# Nanobody mutations at a ribonuclease P protein interface

The target is the protein component of ribonuclease P, the enzyme that trims the 5′ end of precursor tRNA, from an Oscillospiraceae bacterium. The site spans strands and adjoining helices and loops, where aromatic and aliphatic side chains lie among lysines and arginines.

Target sequence: MKRYISIKENKDFKRLYFRGKSFVDPCFVMYVAKGKKGKTRIGITAGKKIGCAVCRNRAKRLIRAAFSSLANRITPGYDFIFVARIRMLEKKSYTIAEGMEKHLRAAGVWCEIPSD

Starting nanobody (VHH) sequence: QVQLVESGGGLVQPGGSLRLSCAASGRGFSYLIINWVRQPPGKGLEWVSGISGLSGETTYADSVEGRFTIIRDNDKKMVYLQMTSLKTEDTAVYYCAKGPAELPLSYLKYEGQGTQVTVSS

All structures and binding effects are computed, and none is measured experimentally. Numbering runs sequentially along each chain and follows no antibody scheme. Each candidate is built on the best design so far, called the parent, and its mutations are carried forward only if it improves on that parent.

## Candidate 1: p.Ser55Tyr and p.Lys109Arg

Next to the parent, the variant with p.Ser55Tyr and p.Lys109Arg is predicted to bind worse. Binder Ser55 grazes target Val24, and the bulkier tyrosine adds only glancing contact with target Lys102 and His103. Arginine at 109 rests against target Phe18 as lysine does. Neither larger side chain gains a firm contact, but the cause of the decline is unclear.

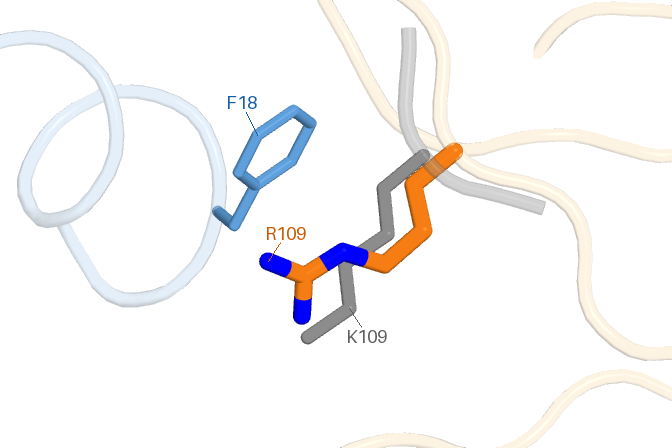
The p.Lys109Arg site, with the old side chain in gray, the new one in orange and target Phe18 in blue. Throughout, dashed lines are the polar contacts of just the one model drawn; the text follows the consensus of the predictions, so the two can differ.

## Candidate 2: p.Gly28Asp

The computed effect of p.Gly28Asp on binding is essentially null. Binder Gly28 has no stable target contact, and aspartate only brushes target Lys21. The charges are complementary, but no salt bridge forms. The parent stays.

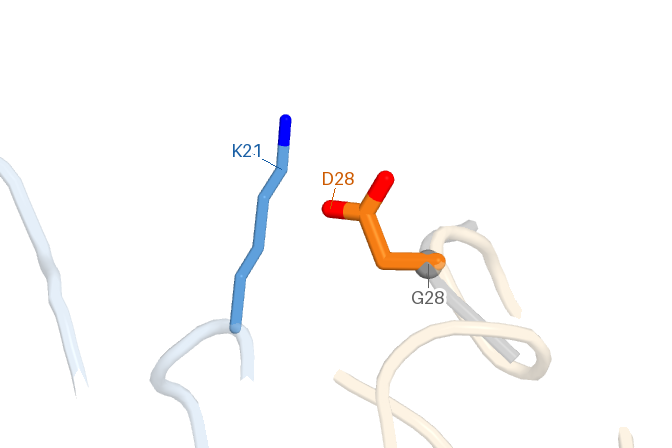
The p.Gly28Asp site beside target Lys21.

## Candidate 3: p.Gly99Ala

Relative to the parent, p.Gly99Ala makes the nanobody a poorer predicted binder. Glycine lightly touches target Tyr17 and Tyr31, whereas alanine grazes target Phe18, and binder Leu103 loses its packing against target Thr45. Even one added methyl group may therefore disturb this binder loop.

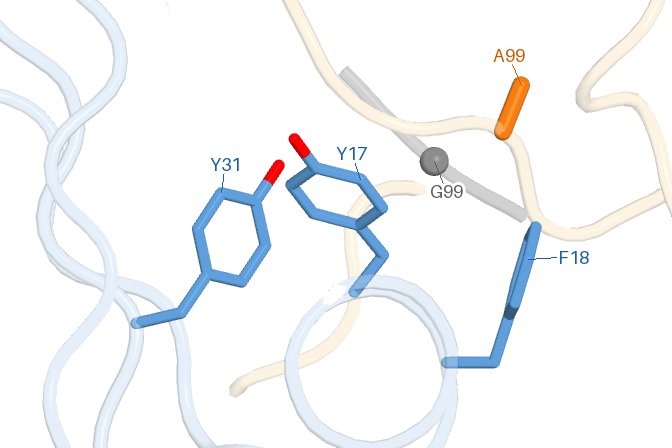
The p.Gly99Ala site with target Tyr17, Phe18 and Tyr31.

## Candidate 4: p.Leu54Phe and p.Glu57Gln

With p.Leu54Phe and p.Glu57Gln, the nanobody is predicted to bind far worse. In the parent, binder Leu54 lies against target Phe23 and binder Glu57 forms a salt bridge with target Arg85. The variant cannot be placed reliably on the target. Loss of the charge, crowding by the new ring, or both could be responsible.

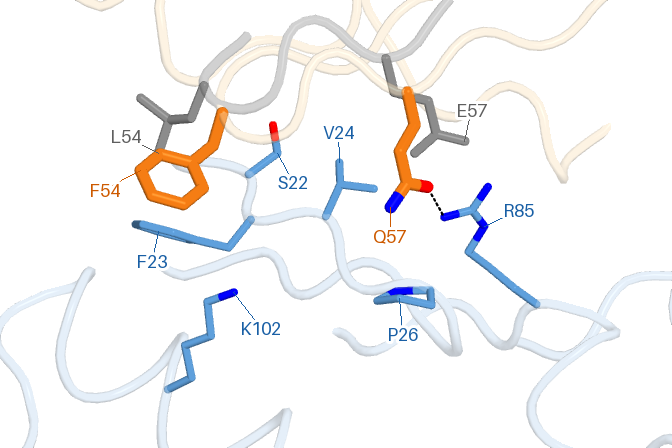
The p.Leu54Phe and p.Glu57Gln sites, with target residues including Phe23, Val24 and Arg85.

## Candidate 5: p.Glu102Gly and p.Lys109Ile

The modelled effect of p.Glu102Gly with p.Lys109Ile is strongly unfavorable. The parent's Glu102 both packs and forms a salt bridge with target Arg85, while its Lys109 meets target Phe18. No dependable binding geometry emerges for the variant. Glycine removes the acid and may loosen the loop, though its effect cannot be separated from that of isoleucine.

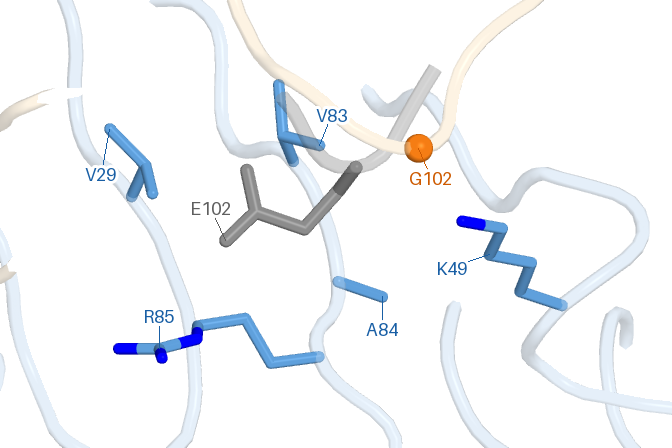
The p.Glu102Gly site, with target residues including Lys49, Val83 and Arg85.

## Candidate 6: p.Tyr31Asp and p.Tyr107Leu

Together, p.Tyr31Asp and p.Tyr107Leu make a far poorer predicted binder. In the parent, binder Tyr31 lies against target Lys21 and Phe23 and makes backbone hydrogen bonds with target Ser22, while binder Tyr107 meets target Tyr17. The variant's placement is uncertain. Losing both rings plausibly removes support at a target strand and a target helix at once.

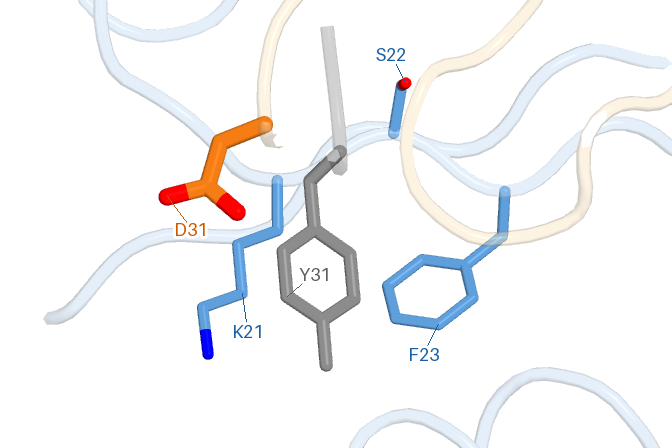
The binder's p.Tyr31Asp site with target Lys21, Ser22 and Phe23.

## Candidate 7: p.Ile33Glu and p.Lys109Gly

The variant with p.Ile33Glu and p.Lys109Gly is expected to bind far worse than the parent. Binder Ile33 originally covers target Ser22, Val24 and Val29, and binder Lys109 leans on target Phe18. The variant yields no trustworthy complex. Burying a carboxylate beside valines is generally costly, and glycine offers the ring no side chain, so either mutation could contribute.

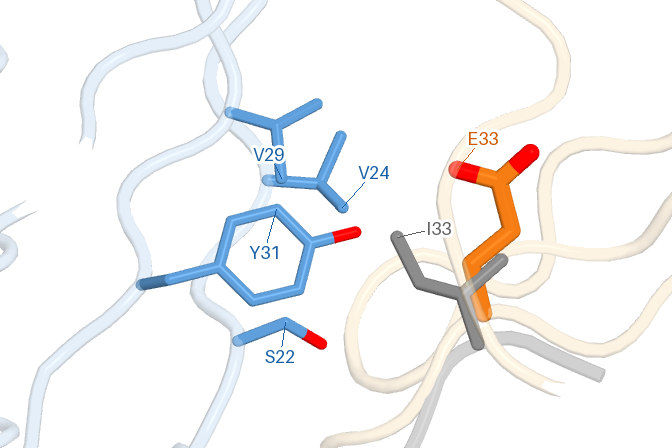
The p.Ile33Glu site with target Ser22, Val24, Val29 and Tyr31.

## Candidate 8: p.Tyr107Phe and p.Lys109Asp

The predicted effect of p.Tyr107Phe with p.Lys109Asp is unfavorable. Binder residue 107 goes from packing against target Tyr17 to skimming it and neighboring Phe18. Binder Asp109 still contacts target Phe18, and binder Gln1 gains a hydrogen bond to target Arg19. The looser aromatic contact may outweigh that gain.

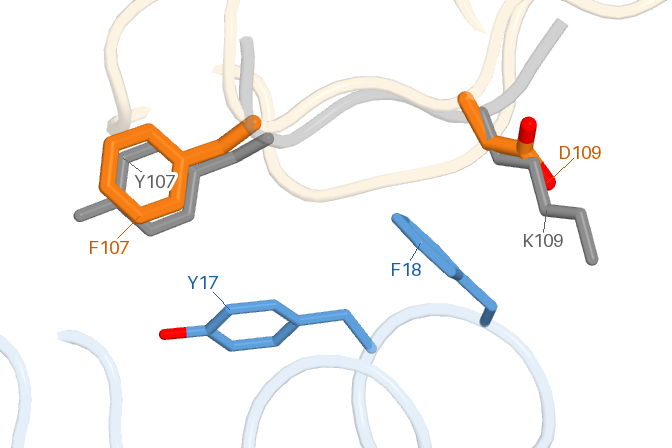
The p.Tyr107Phe and p.Lys109Asp sites with target Tyr17 and Phe18.

## Candidate 9: p.Ser30Arg and p.Ala101Ser

Relative to the parent, p.Ser30Arg and p.Ala101Ser make a better predicted binder. Neither residue at binder position 30 holds a target contact. Binder Ala101 has a backbone hydrogen bond to target Lys49, which serine merely brushes, and binder Ile33 loses its packing with target Val24. These contacts do not explain the gain. Both mutations enter the new parent.

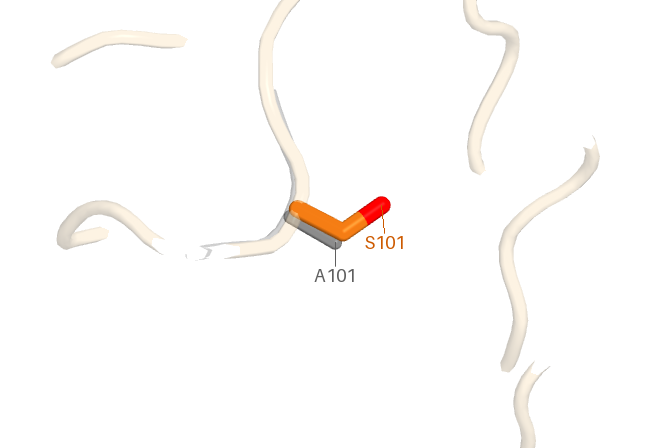
The p.Ala101Ser site, with no target residue close enough to be drawn.

## Candidate 10: p.Leu103Met and p.Lys109Met

Next to the new parent, the variant with p.Leu103Met and p.Lys109Met is predicted to bind worse. Binder Leu103 sits against target Tyr17, Thr45 and Val83, and methionine exchanges the Tyr17 contact for target Gly47. Binder Met109 retains the contact with target Phe18. Branched leucine may fit better, or the charge at 109 may matter.

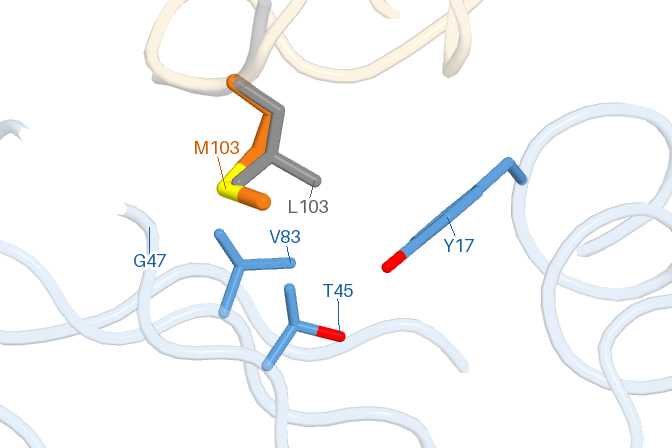
The p.Leu103Met site with target Tyr17, Thr45, Gly47 and Val83.

## Candidate 11: p.Leu54Gln and p.Pro100Val

The computed effect of p.Leu54Gln with p.Pro100Val is unfavorable. Polar glutamine only grazes target Phe23, where leucine packs. Valine keeps proline's contact with target Tyr31 but trades target Tyr17 for Val83. Binder Ile33 and Tyr107 gain packing with target Val24 and Lys14, respectively, which apparently does not offset the reduced contact with aromatic rings.

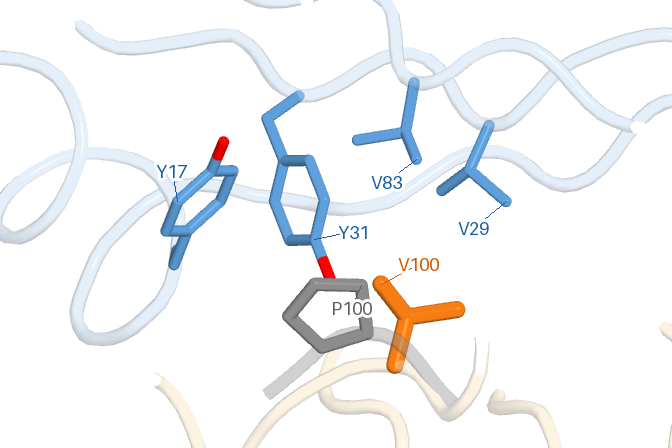
The p.Pro100Val site with target Tyr17, Val29, Tyr31 and Val83.

## Candidate 12: p.Leu32Ile and p.Pro100Phe

Combining p.Leu32Ile and p.Pro100Phe gives a roughly equivalent predicted binder. Binder residue 32 remains peripheral, while residue 100 shifts from target Tyr17 and Tyr31 to target Val29, Val83 and Arg85. Binder Ile33 gains packing with target Val24, and binder Tyr107 with target Lys14 and Phe18. However, binder Glu102 and Leu103 lose packing with target Arg85 and Thr45, respectively. Gains and losses seem to cancel, and the parent stays.

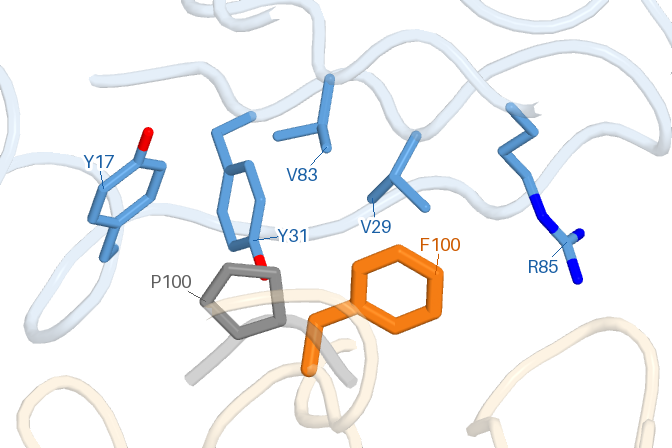
The p.Pro100Phe site with target Tyr17, Val29, Tyr31, Val83 and Arg85.

## Candidate 13: p.Tyr107Phe

The p.Tyr107Phe variant is predicted to bind about as well as the parent, which is retained. Either ring packs against target Tyr17, and binder Ile33 regains contact with target Val24. The hydroxyl appears dispensable. This points toward p.Lys109Asp as the liability in candidate 8, although the parents differ.

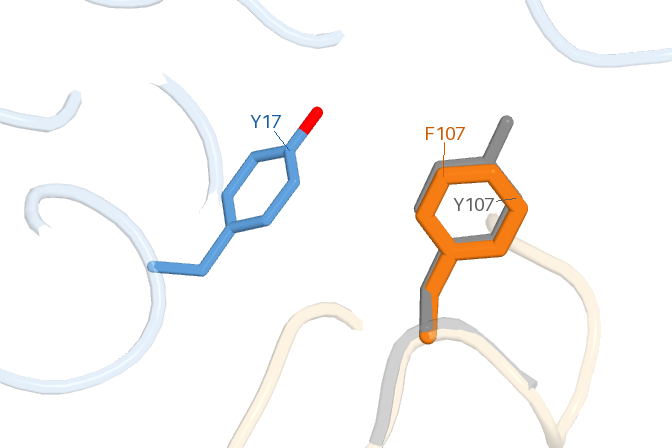
The p.Tyr107Phe site beside target Tyr17.

## Candidate 14: p.Pro104Asp

The modelled effect of p.Pro104Asp on binding is favorable. Neither proline nor aspartate makes a lasting target contact, but binder Tyr107 gains packing with target Thr45 while binder Leu103 loses it with target Tyr17. The benefit is probably indirect, perhaps from a freer backbone or added negative charge near a basic protein. This candidate becomes the parent.

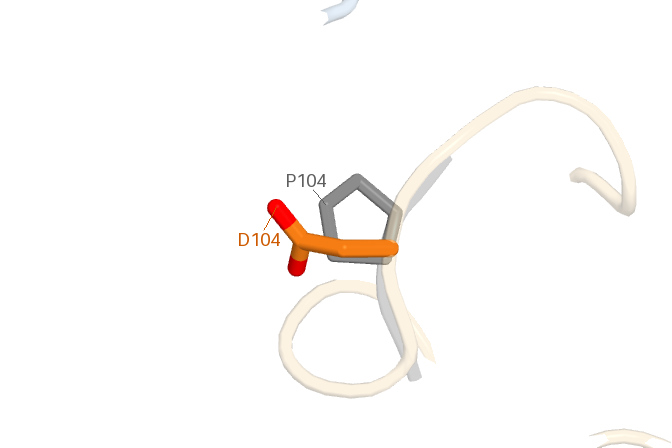
The p.Pro104Asp site, with no target residue near enough to appear.

## Candidate 15: p.Thr58Lys and p.Tyr107Phe

Relative to the parent, p.Thr58Lys and p.Tyr107Phe make a comparable predicted binder. Binder position 58 has no persistent contact with either side chain. Binder Phe107 keeps tyrosine's contact with target Tyr17 but not Thr45, suggesting that the latter contributes little. Neither mutation is kept.

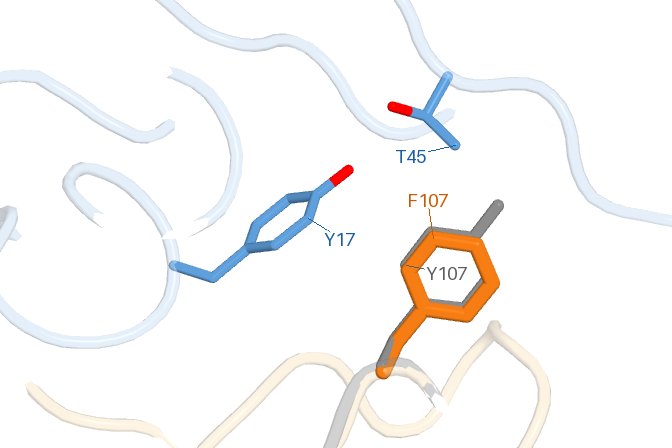
The p.Tyr107Phe site with target Tyr17 and Thr45.

## Candidate 16: p.Tyr31His and p.Leu32Tyr

The variant with p.Tyr31His and p.Leu32Tyr is expected to bind worse than the parent. Binder His31 preserves the backbone hydrogen bonds with target Ser22 and the packing with target Lys21, and adds target Phe23. Binder Tyr32 rests on target Arg19, whereas leucine only skims nearby residues. Binder Leu103 regains target Tyr17, and binder Tyr107 loses target Thr45. The contacts offer no clear reason for the decline.

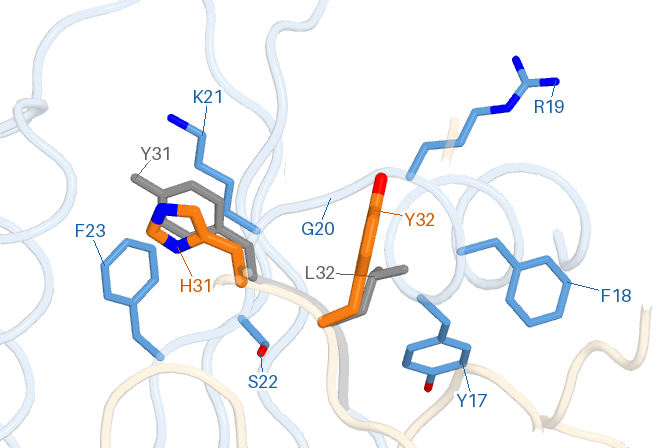
The binder's p.Tyr31His and p.Leu32Tyr sites with target residues Tyr17 through Phe23.

## Candidate 17: p.Gly28Asp and p.Leu105Pro

The predicted effect of p.Gly28Asp with p.Leu105Pro is favorable, and both are kept. Neither position holds a target contact before or after. Binder Pro100 gains packing with target Val83 and binder Leu103 recovers target Tyr17, while binder Tyr107 gives up target Tyr17 and Thr45. Because p.Gly28Asp alone is neutral in an earlier parent, loop reshaping by proline is plausible, but that mutation is never isolated.

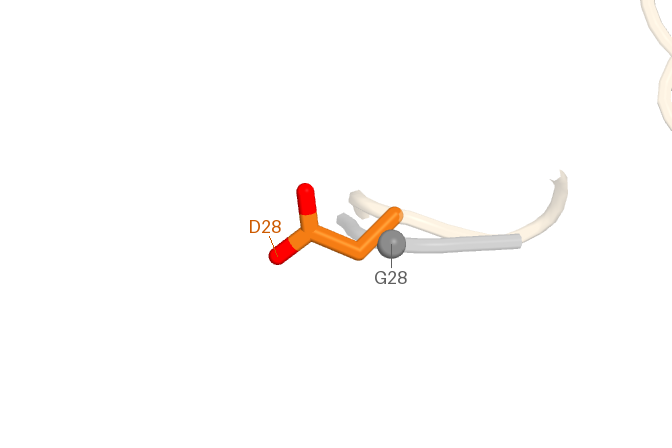
The p.Gly28Asp site, with no target residue close enough to be shown.

## The resulting design

Candidate 17 is the best design overall, carrying p.Gly28Asp, p.Ser30Arg, p.Ala101Ser, p.Pro104Asp and p.Leu105Pro. It is predicted to bind far better than the starting nanobody, through a confidently modelled interface.

Final sequence: QVQLVESGGGLVQPGGSLRLSCAASGRDFRYLIINWVRQPPGKGLEWVSGISGLSGETTYADSVEGRFTIIRDNDKKMVYLQMTSLKTEDTAVYYCAKGPSELDPSYLKYEGQGTQVTVSS

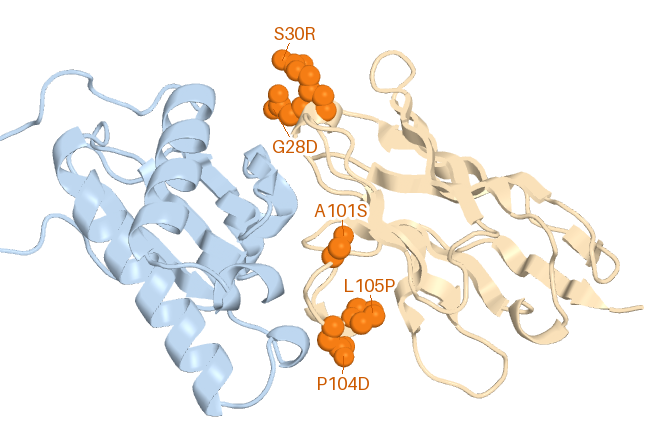
The whole final complex, with the target in pale blue, the binder in pale orange and side chains that differ from the start as orange spheres.

## What the predictions favor

Along the target's strands, the predictions favor backbone pairing supported by nonpolar packing. Binder Tyr31 hydrogen-bonds through its backbone with target Ser22 and rests on target Lys21, while binder Ile33, Leu54 and Ser52 meet target Ser22, Phe23 and Val24, respectively. Nonpolar binder Pro100 and Leu103 together cover target Tyr17, Tyr31, Thr45 and Val83.

Acidic side chains at binder positions 57 and 102 suit target Arg85. At the helices, binder Lys98 and Lys109 lay long side chains against target Phe18, binder Gln1 hydrogen-bonds to target Arg19, and binder Ser101 has a backbone hydrogen bond to target Lys49. Binder position 107 accepts tyrosine or phenylalanine, and position 99 prefers glycine to alanine.

The predictions discourage removing either acid that pairs with target Arg85, placing acids at binder positions 31 or 33, and replacing binder Leu54 or Lys109, although all this evidence comes from paired mutations. They favor keeping the contacting core and varying positions with little direct contact, particularly in the loop around binder Leu103.